The target is a VOC domain-containing protein, possibly a single domain of it: MEQSIQAWLNVKSSRKALEFYKQAFSAIETYCLDMGDDGVVAKLSVVGAEFWIGEESPDHKNFSPESLGGATTRMVLITDSPEKLFDRALKAGASQIFPVSTAHGWKLGRVVDPFGHHWEIGHPVEN

The starting binder is a nanobody, numbered sequentially along its chain: EVQLVESGGGVVQPGGSLRLSCVASRIDYRLDLVAWYRQTPGNQRDWLATINNLDWINYADSVKGRFTVSRDNAKNTVYLQMNSLRPEDTALYYCRDLAYLYWGQGTLVTVSS

The predicted pose of the binder on its target:
Amino acid sequence: MEQSIQAWLNVKSSRKALEFYKQAFSAIETYCLDMGDDGVVAKLSVVGAEFWIGEESPDHKNFSPESLGGATTRMVLITDSPEKLFDRALKAGASQIFPVSTAHGWKLGRVVDPFGHHWEIGHPVEN
Amino acid sequence: EVQLVESGGGVVQPGGSLRLSCVASRIDYRLDLVAWYRQTPGNQRDWLATINNLDWINYADSVKGRFTVSRDNAKNTVYLQMNSLRPEDTALYYCRDLAYLYWGQGTLVTVSS
């Protein structure tokens, strides 16, 4: 088994989040457990990089950005086509924080998804 | 810079209603992902409701059925309609833009006879 680290994103509306990430980032659903009224637990792959989503569970200290008023982390999506993916995220319902631009050794933009998670989308640039 | 400003707080008797407004300081700023919170002294802010860019709305169980969030994009305003107010709804009420993560000063709601 290869070692890896995978983020788990807590949201208030996990079924809607699953649809959003499939639409916005062409995420492939590699695992999904239907929890009925408690939403879904799903694993998603974006060009081989995996992350989890699930309904928040405050009793277990798993809070969504909506509940906290922000997120403690942000996701960095590395892609060679940042403008295309950024625009697709906006069309799927994300909101722009700043557009794709080049600065400080990076070409990237930033969005917030409808569930309050922030995504920087881009790649480092070679000197 | 964008600031969010809450208004519409006041004193009301139990069973009464108030409508809070959340406006952005710039007319060209869109309120795409906005949440409402409230805070009593000595406690953390409690989440109440969120409206996102897809007009999906979530409510905390404690206010579901009594509070309603709405948006007027022409006025660049998000509203919180509060009905059937109870003394435990007394708090400082905040809106927050989850894109830029600023807190305002809030608007005070007092429910007492």

All structures and binding effects below come from computation, not experiment.

## Mutant 1

The first replacement is tryptophan 56 to leucine, in the binder's CDR2, where the indole rests against the target's Lys16, Pro114 and Phe115. The mutant is predicted to bind worse and is dropped. It has no reliable pose, but leucine probably covers this patch less well than a broad ring.

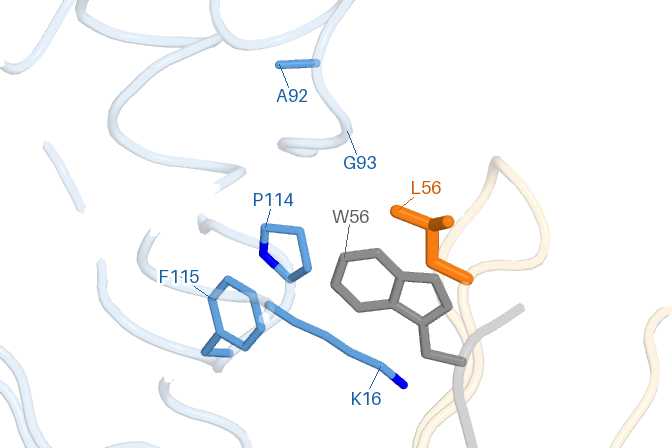
Tryptophan 56 to leucine near target Lys16, Pro114 and Phe115, with the old side chain gray, the new one orange and target residues blue. Dashes in these pictures mark polar contacts in a single prediction; only those that persist from model to model count as bonds in the text.

## Mutant 2

This mutant combines asparagine 53 to lysine in CDR2 with alanine 99 to proline and leucine 101 to glutamine in CDR3. Asn53 hydrogen-bonds to the target's Gly93 backbone, while Ala99 grazes its Ile97, Val112 and His118, and Leu101 its Gly69 and Gly70.

The predicted effect is strongly negative, so the starting design stays. No dependable pose emerges. Proline restricts the backbone and lacks an amide hydrogen, making it a suspect, but it is not tested alone.

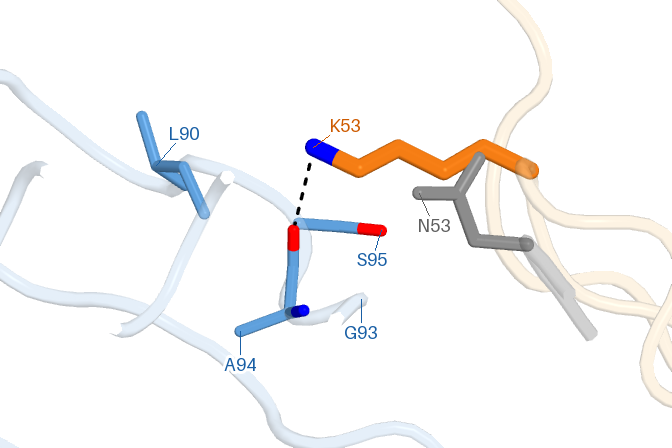
Asparagine 53 to lysine beside target Gly93, Ala94 and Ser95.

## Mutant 3

Asparagine 53 to lysine and leucine 101 to glutamine now come with arginine 96 to alanine. In the starting CDR3, Arg96 lies against the target's Gly69 and hydrogen-bonds to its backbone.

This combination is predicted to bind better and becomes the best design so far. Lys53 lies along the target's Gly93 and Ala94, bonding to the Ala94 backbone, Gln101 meets target Gly70, and Ala96 makes no lasting contact. The backbones of binder Ile57 and Ala99 gain hydrogen bonds to target Lys16 and His118, while binder Asp32 loses its bond to Ser95 and Tyr37 lets go of Gly69. No single replacement can take the credit.

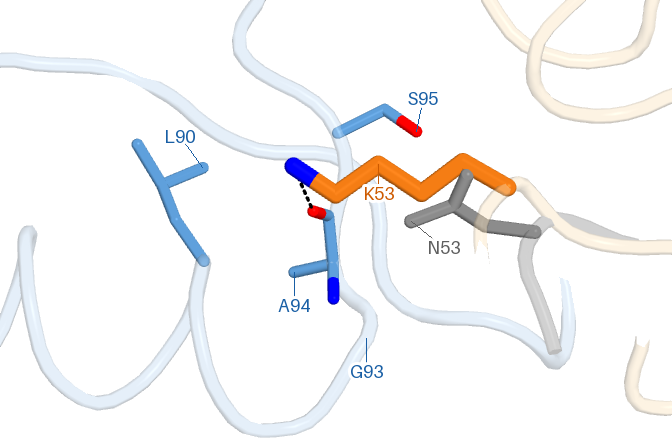
Asparagine 53 to lysine, with target Leu90, Gly93, Ala94 and Ser95.

## Mutant 4

Lysine 53 to leucine changes the side chain that lies along the target's Gly93 and Ala94. It is predicted to destabilize the complex severely, and lysine stays. The pose is uncertain, but leucine cannot donate the hydrogen bond to the Ala94 backbone, which may explain the loss.

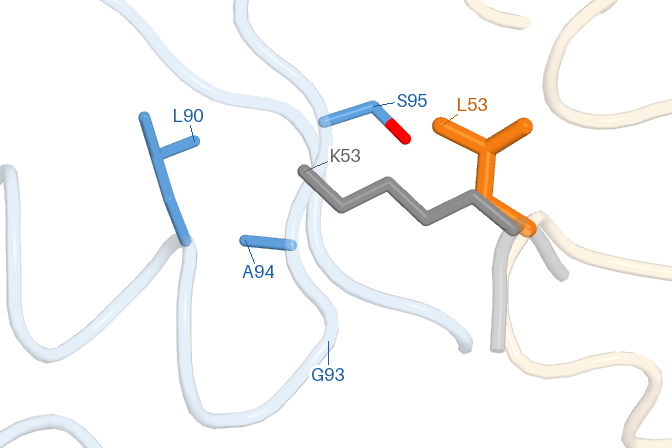
Lysine 53 to leucine near target Gly93 and Ala94.

## Mutant 5

Next is asparagine 58 to tryptophan, in CDR2. Here the asparagine only brushes the target's Lys12, Ser13, Lys16 and Glu66. The mutant is predicted to bind far worse and is discarded. With no trustworthy pose, one can only infer that an indole is too bulky for this polar spot.

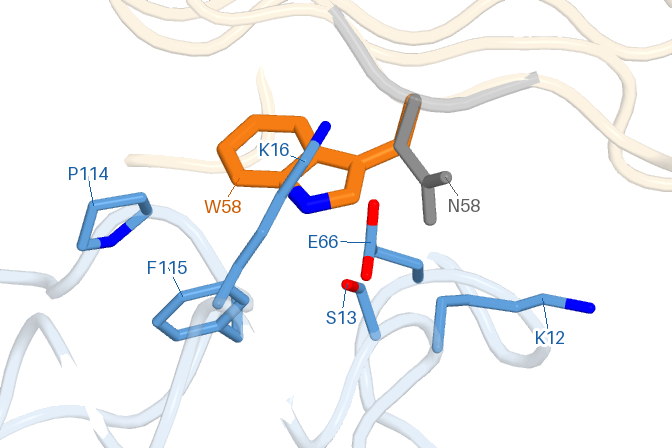
Asparagine 58 to tryptophan, overlaid on the earlier pose near target Lys12, Ser13, Lys16 and Glu66.

## Mutant 6

Tryptophan 56 to tyrosine swaps a ring that, in the best design so far, just grazes the target's Ala92. The predicted effect is negative, so tryptophan remains. Tyr56 does reach target Lys16 and Phe115, and binder Asp32 regains its Ser95 bond. However, the binder's Lys53, Ala99 and Gln101 lose contacts with Ala94, His118 and Gly70, respectively, which may outweigh those gains.

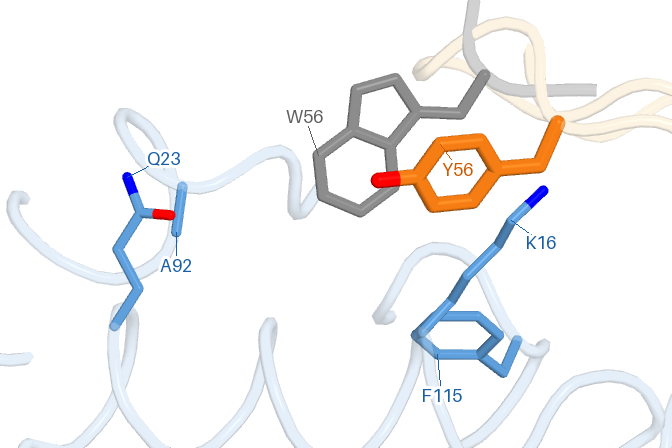
Tryptophan 56 to tyrosine among target Lys16, Ala92 and Phe115.

## Mutant 7

The replacements are aspartate 32 to serine in CDR1, plus alanine 99 to serine and tyrosine 100 to glutamine in CDR3. Asp32 touches the target's Ser95, the Ala99 backbone bonds to its His118, and Tyr100 lies on its Ile97 and bonds to that backbone.

Together they are predicted to destabilize the complex, and none is kept. All three new side chains only skim the target. Despite some new contacts elsewhere, a looser hold on the strand from Ser95 to Ile97 seems the likely cost.

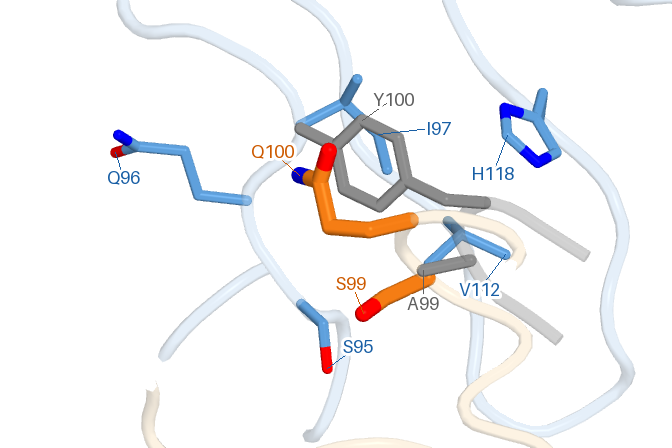
Alanine 99 to serine and tyrosine 100 to glutamine beside target Ser95, Ile97, Val112 and His118.

## Mutant 8

In CDR1, leucine 33 to arginine alters a residue nestled against the target's Val112 and Pro114. A large negative effect is predicted, and leucine is retained. The mutant cannot be placed with confidence, but burying a charge against these nonpolar residues would probably be costly.

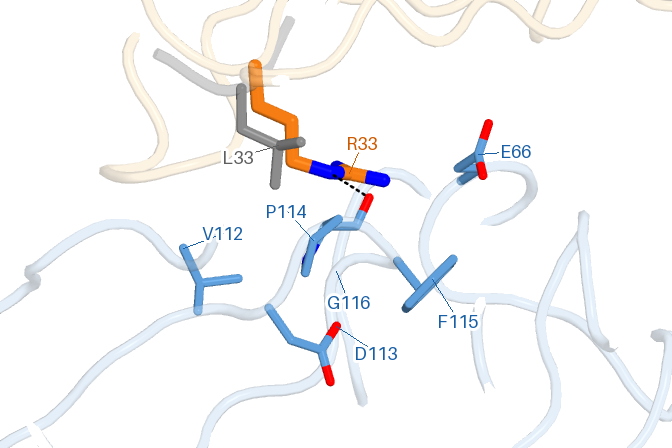
Leucine 33 to arginine near target Glu66, Val112 and Pro114.

## Mutant 9

Lysine 53 to threonine revisits the contact with the target's Gly93 and Ala94. This mutant is predicted to bind much worse and is set aside. No reliable pose results. Threonine can donate a hydrogen bond, but its short, branched side chain may not reach the target backbone.

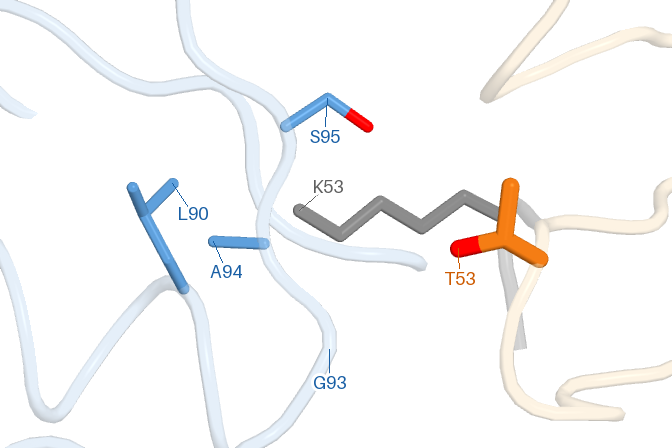
Lysine 53 to threonine beside target Gly93 and Ala94.

## Mutant 10

Leucine 33 to lysine again changes the binder's contact with target Val112 and Pro114. The replacement is predicted to destabilize the complex greatly and is not kept. The pose is again unresolved. As with arginine, the charge is the likely problem, even with the target's Glu66 nearby.

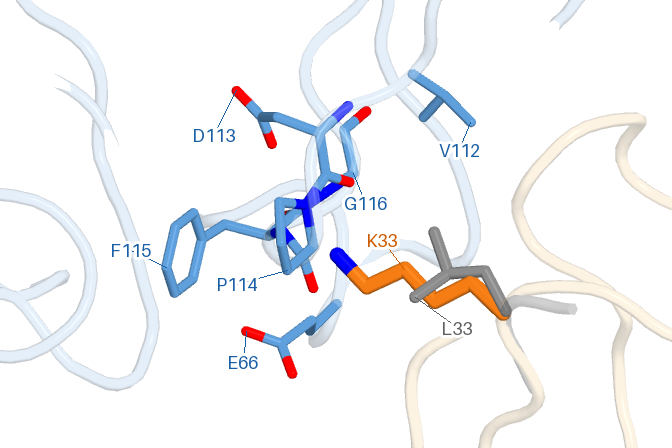
Leucine 33 to lysine, overlaid on the earlier pose near target Glu66, Val112 and Pro114.

## Mutant 11

Asparagine 58 to tyrosine puts a ring where the amide lightly touches the target's Lys12, Ser13, Lys16 and Glu66. The mutant is predicted to bind worse, so asparagine stays. Tyr58 presses on target Ser13 and Glu66, and binder Trp56 settles onto Lys16 and Pro114, but binder Leu33 comes away from Val112 and Pro114. Making room for the ring may shift the whole binder.

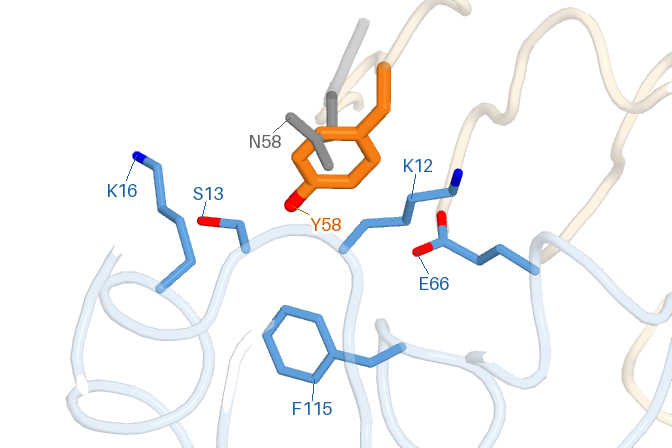
Asparagine 58 to tyrosine beside target Ser13 and Glu66.

## Mutant 12

This mutant carries aspartate 32 to asparagine, tryptophan 56 to phenylalanine and leucine 98 to methionine. Asp32 touches the target's Ser95, Trp56 grazes its Ala92, and Leu98, in CDR3, rests on its Glu66 and Gly69.

The predicted effect is strongly negative, and all three are dropped. Each looks conservative, and without a dependable pose the contacts cannot say which does the damage.

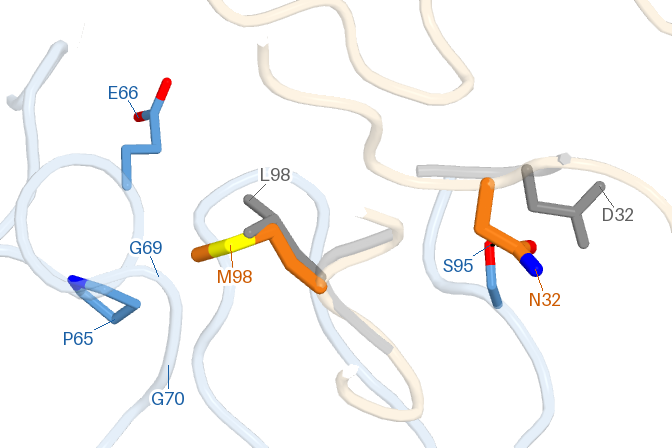
Leucine 98 to methionine and aspartate 32 to asparagine, with target Glu66, Gly69 and Ser95.

## Mutant 13

Alanine 99 to isoleucine enlarges a CDR3 residue whose backbone hydrogen-bonds to the target's His118. It is predicted to stabilize the complex, giving a new best design so far.

Ile99 fits against the target's Ser95 and Val112, probably covering strand surface that a methyl group leaves exposed. Binder Asp32 recovers its Ser95 hydrogen bond, and the framework's Tyr37 and Trp47 close onto target Gly69 and Ser67. Binder Leu33, meanwhile, gives up Val112.

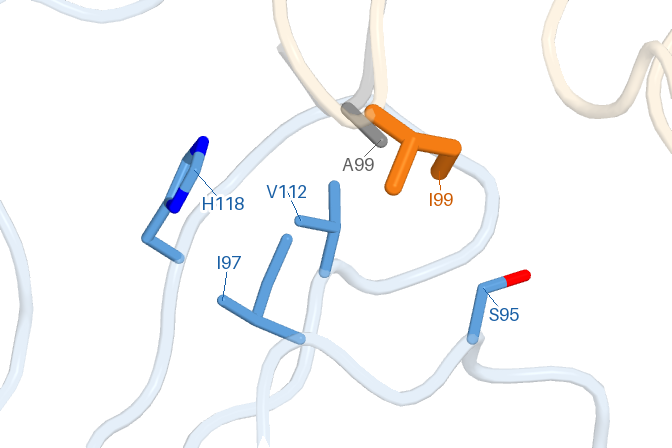
Alanine 99 to isoleucine near target Ser95, Ile97, Val112 and His118.

## Mutant 14

Tryptophan 56 to asparagine removes an indole that now lies on the target's Lys16, Pro114 and Phe115 again. The mutant is predicted to bind far worse and is discarded. It has no convincing pose. Since leucine and tyrosine also fall short, this patch seems to favor the largest ring.

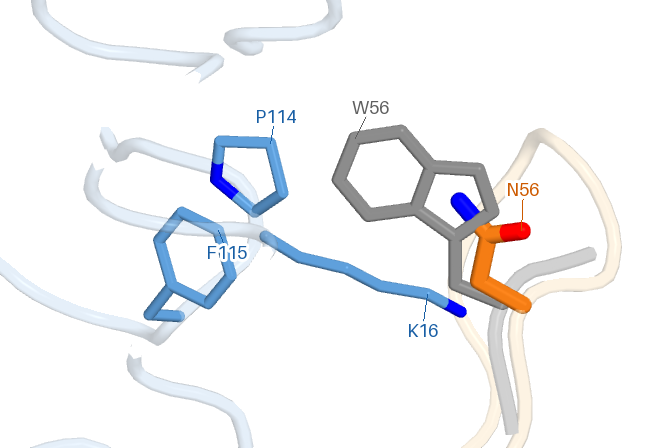
Tryptophan 56 to asparagine, overlaid on the earlier pose at target Lys16, Pro114 and Phe115.

## Mutant 15

Here the replacement is lysine 53 to isoleucine. The lysine currently lies on the target's Gly93 and hydrogen-bonds to its Ser95 and Ala94 backbone. The predicted effect is large and negative, so lysine stays. Ile53 still touches Gly93 but makes neither bond, and binder Asp32, Tyr37 and Trp47 lose their recent gains. Nonpolar contact alone appears insufficient here.

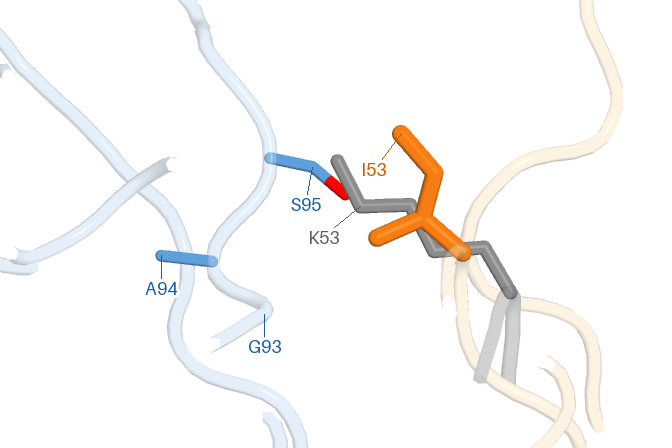
Lysine 53 to isoleucine beside target Gly93, Ala94 and Ser95.

## Mutant 16

Asparagine 58 to aspartate changes a residue that now touches the target's Lys12 and hydrogen-bonds to its Ser13 and Glu66. This is predicted to destabilize the complex sharply and is not adopted. No firm pose is found, but aspartate keeps the shape while trading a hydrogen-bond donor for a negative charge, which probably repels Glu66.

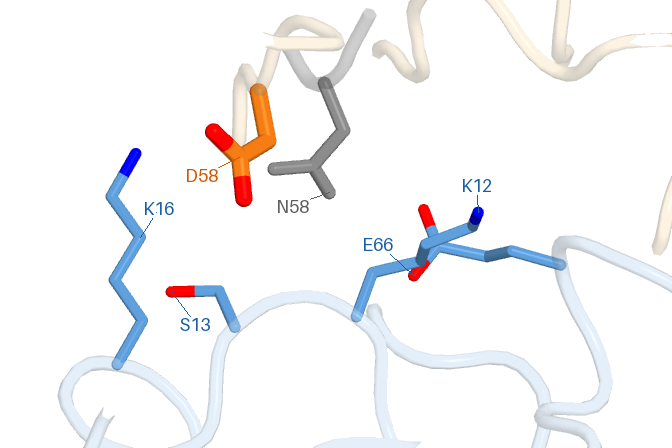
Asparagine 58 to aspartate among target Lys12, Ser13, Lys16 and Glu66.

## Mutant 17

Leucine 33 to methionine replaces a side chain that by now only skims the target's Asp113, Pro114 and Gly116. The mutant is predicted to bind better and becomes the best design so far.

Met33 fits against target Glu66, Pro114, Phe115 and Gly116. Longer and more flexible than leucine, it probably fills this space without bringing in a charge. Binder Lys53 loses its Gly93 and Ser95 contacts but keeps the bond to Ala94.

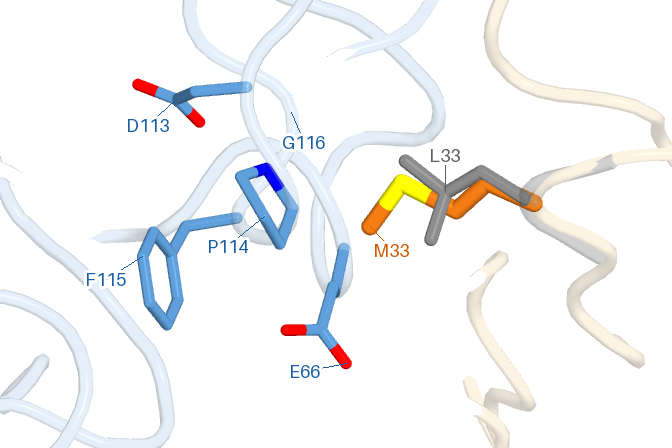
Leucine 33 to methionine near target Glu66, Pro114, Phe115 and Gly116.

## Mutant 18

This mutant joins aspartate 32 to threonine, lysine 53 to arginine and tyrosine 100 to asparagine. The old residues hydrogen-bond to the target's Ser95, Ala94 backbone and Ile97 backbone, respectively, and Tyr100 also lies on Ile97.

The set is predicted to bind worse and is dropped. Arg53 bonds to the target backbone at Leu90, Gly93 and Ala94, but Thr32 and Asn100 only graze their partners. Those losses may mask a workable arginine, which is not tested alone.

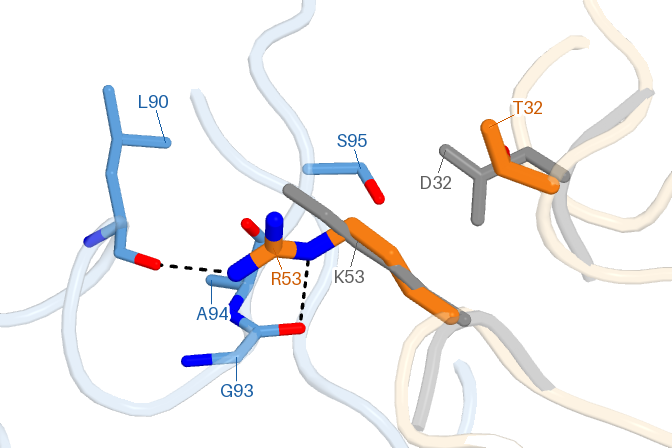
Lysine 53 to arginine and aspartate 32 to threonine, with target Leu90, Gly93, Ala94 and Ser95.

## Mutant 19

Methionine 33 to lysine changes the residue lodged against the target's Glu66, Pro114, Phe115 and Gly116. The predicted effect is strongly negative, and methionine stays. There is no reliable pose, but the two side chains have similar reach, which again points to charge.

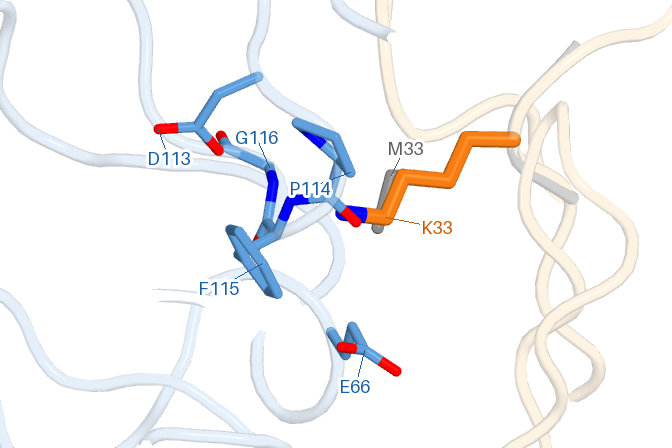
Methionine 33 to lysine, overlaid on the earlier pose near target Glu66, Pro114, Phe115 and Gly116.

## What the target wants

The best design overall is mutant 17, which carries Met33, Lys53, Ala96, Ile99 and Gln101. It has a confidently modelled interface and is predicted to bind far better than the start: EVQLVESGGGVVQPGGSLRLSCVASRIDYRLDMVAWYRQTPGNQRDWLATINKLDWINYADSVKGRFTVSRDNAKNTVYLQMNSLRPEDTALYYCADLIYQYWGQGTLVTVSS

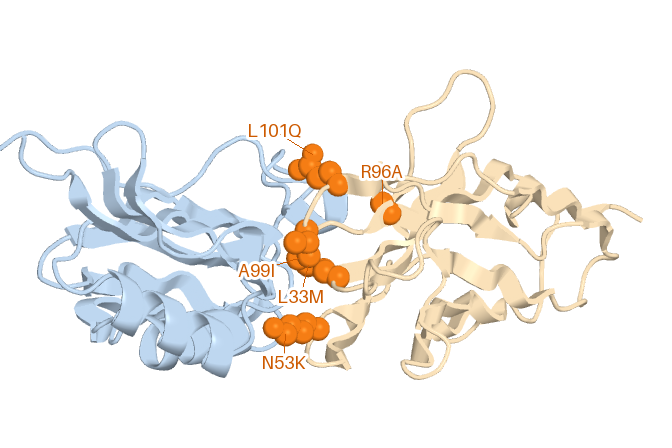
The final complex, with the target pale blue, the binder pale orange and the replaced side chains as orange spheres.

The predictions favor uncharged, nonpolar cover around the target's Val112 to Gly116: flexible methionine at binder position 33, tryptophan at 56 and isoleucine at 99. They also favor a hydrogen-bond donor with reach at 53, for the target's Ala94 backbone, and a small neutral amide at 58, for its Ser13 and Glu66.

Binder Asp32 and Tyr100 hold the target's Ser95 and Ile97 and look worth keeping, though they are only changed in combinations. Binder Tyr37, Trp47, Thr50, Leu98 and Gln101 grip the target stretch from Glu66 to Gly70.

The replacements to avoid, by these predictions, are positive charge at 33, leucine, isoleucine or threonine at 53, smaller side chains at 56, and aspartate or bulky rings at 58.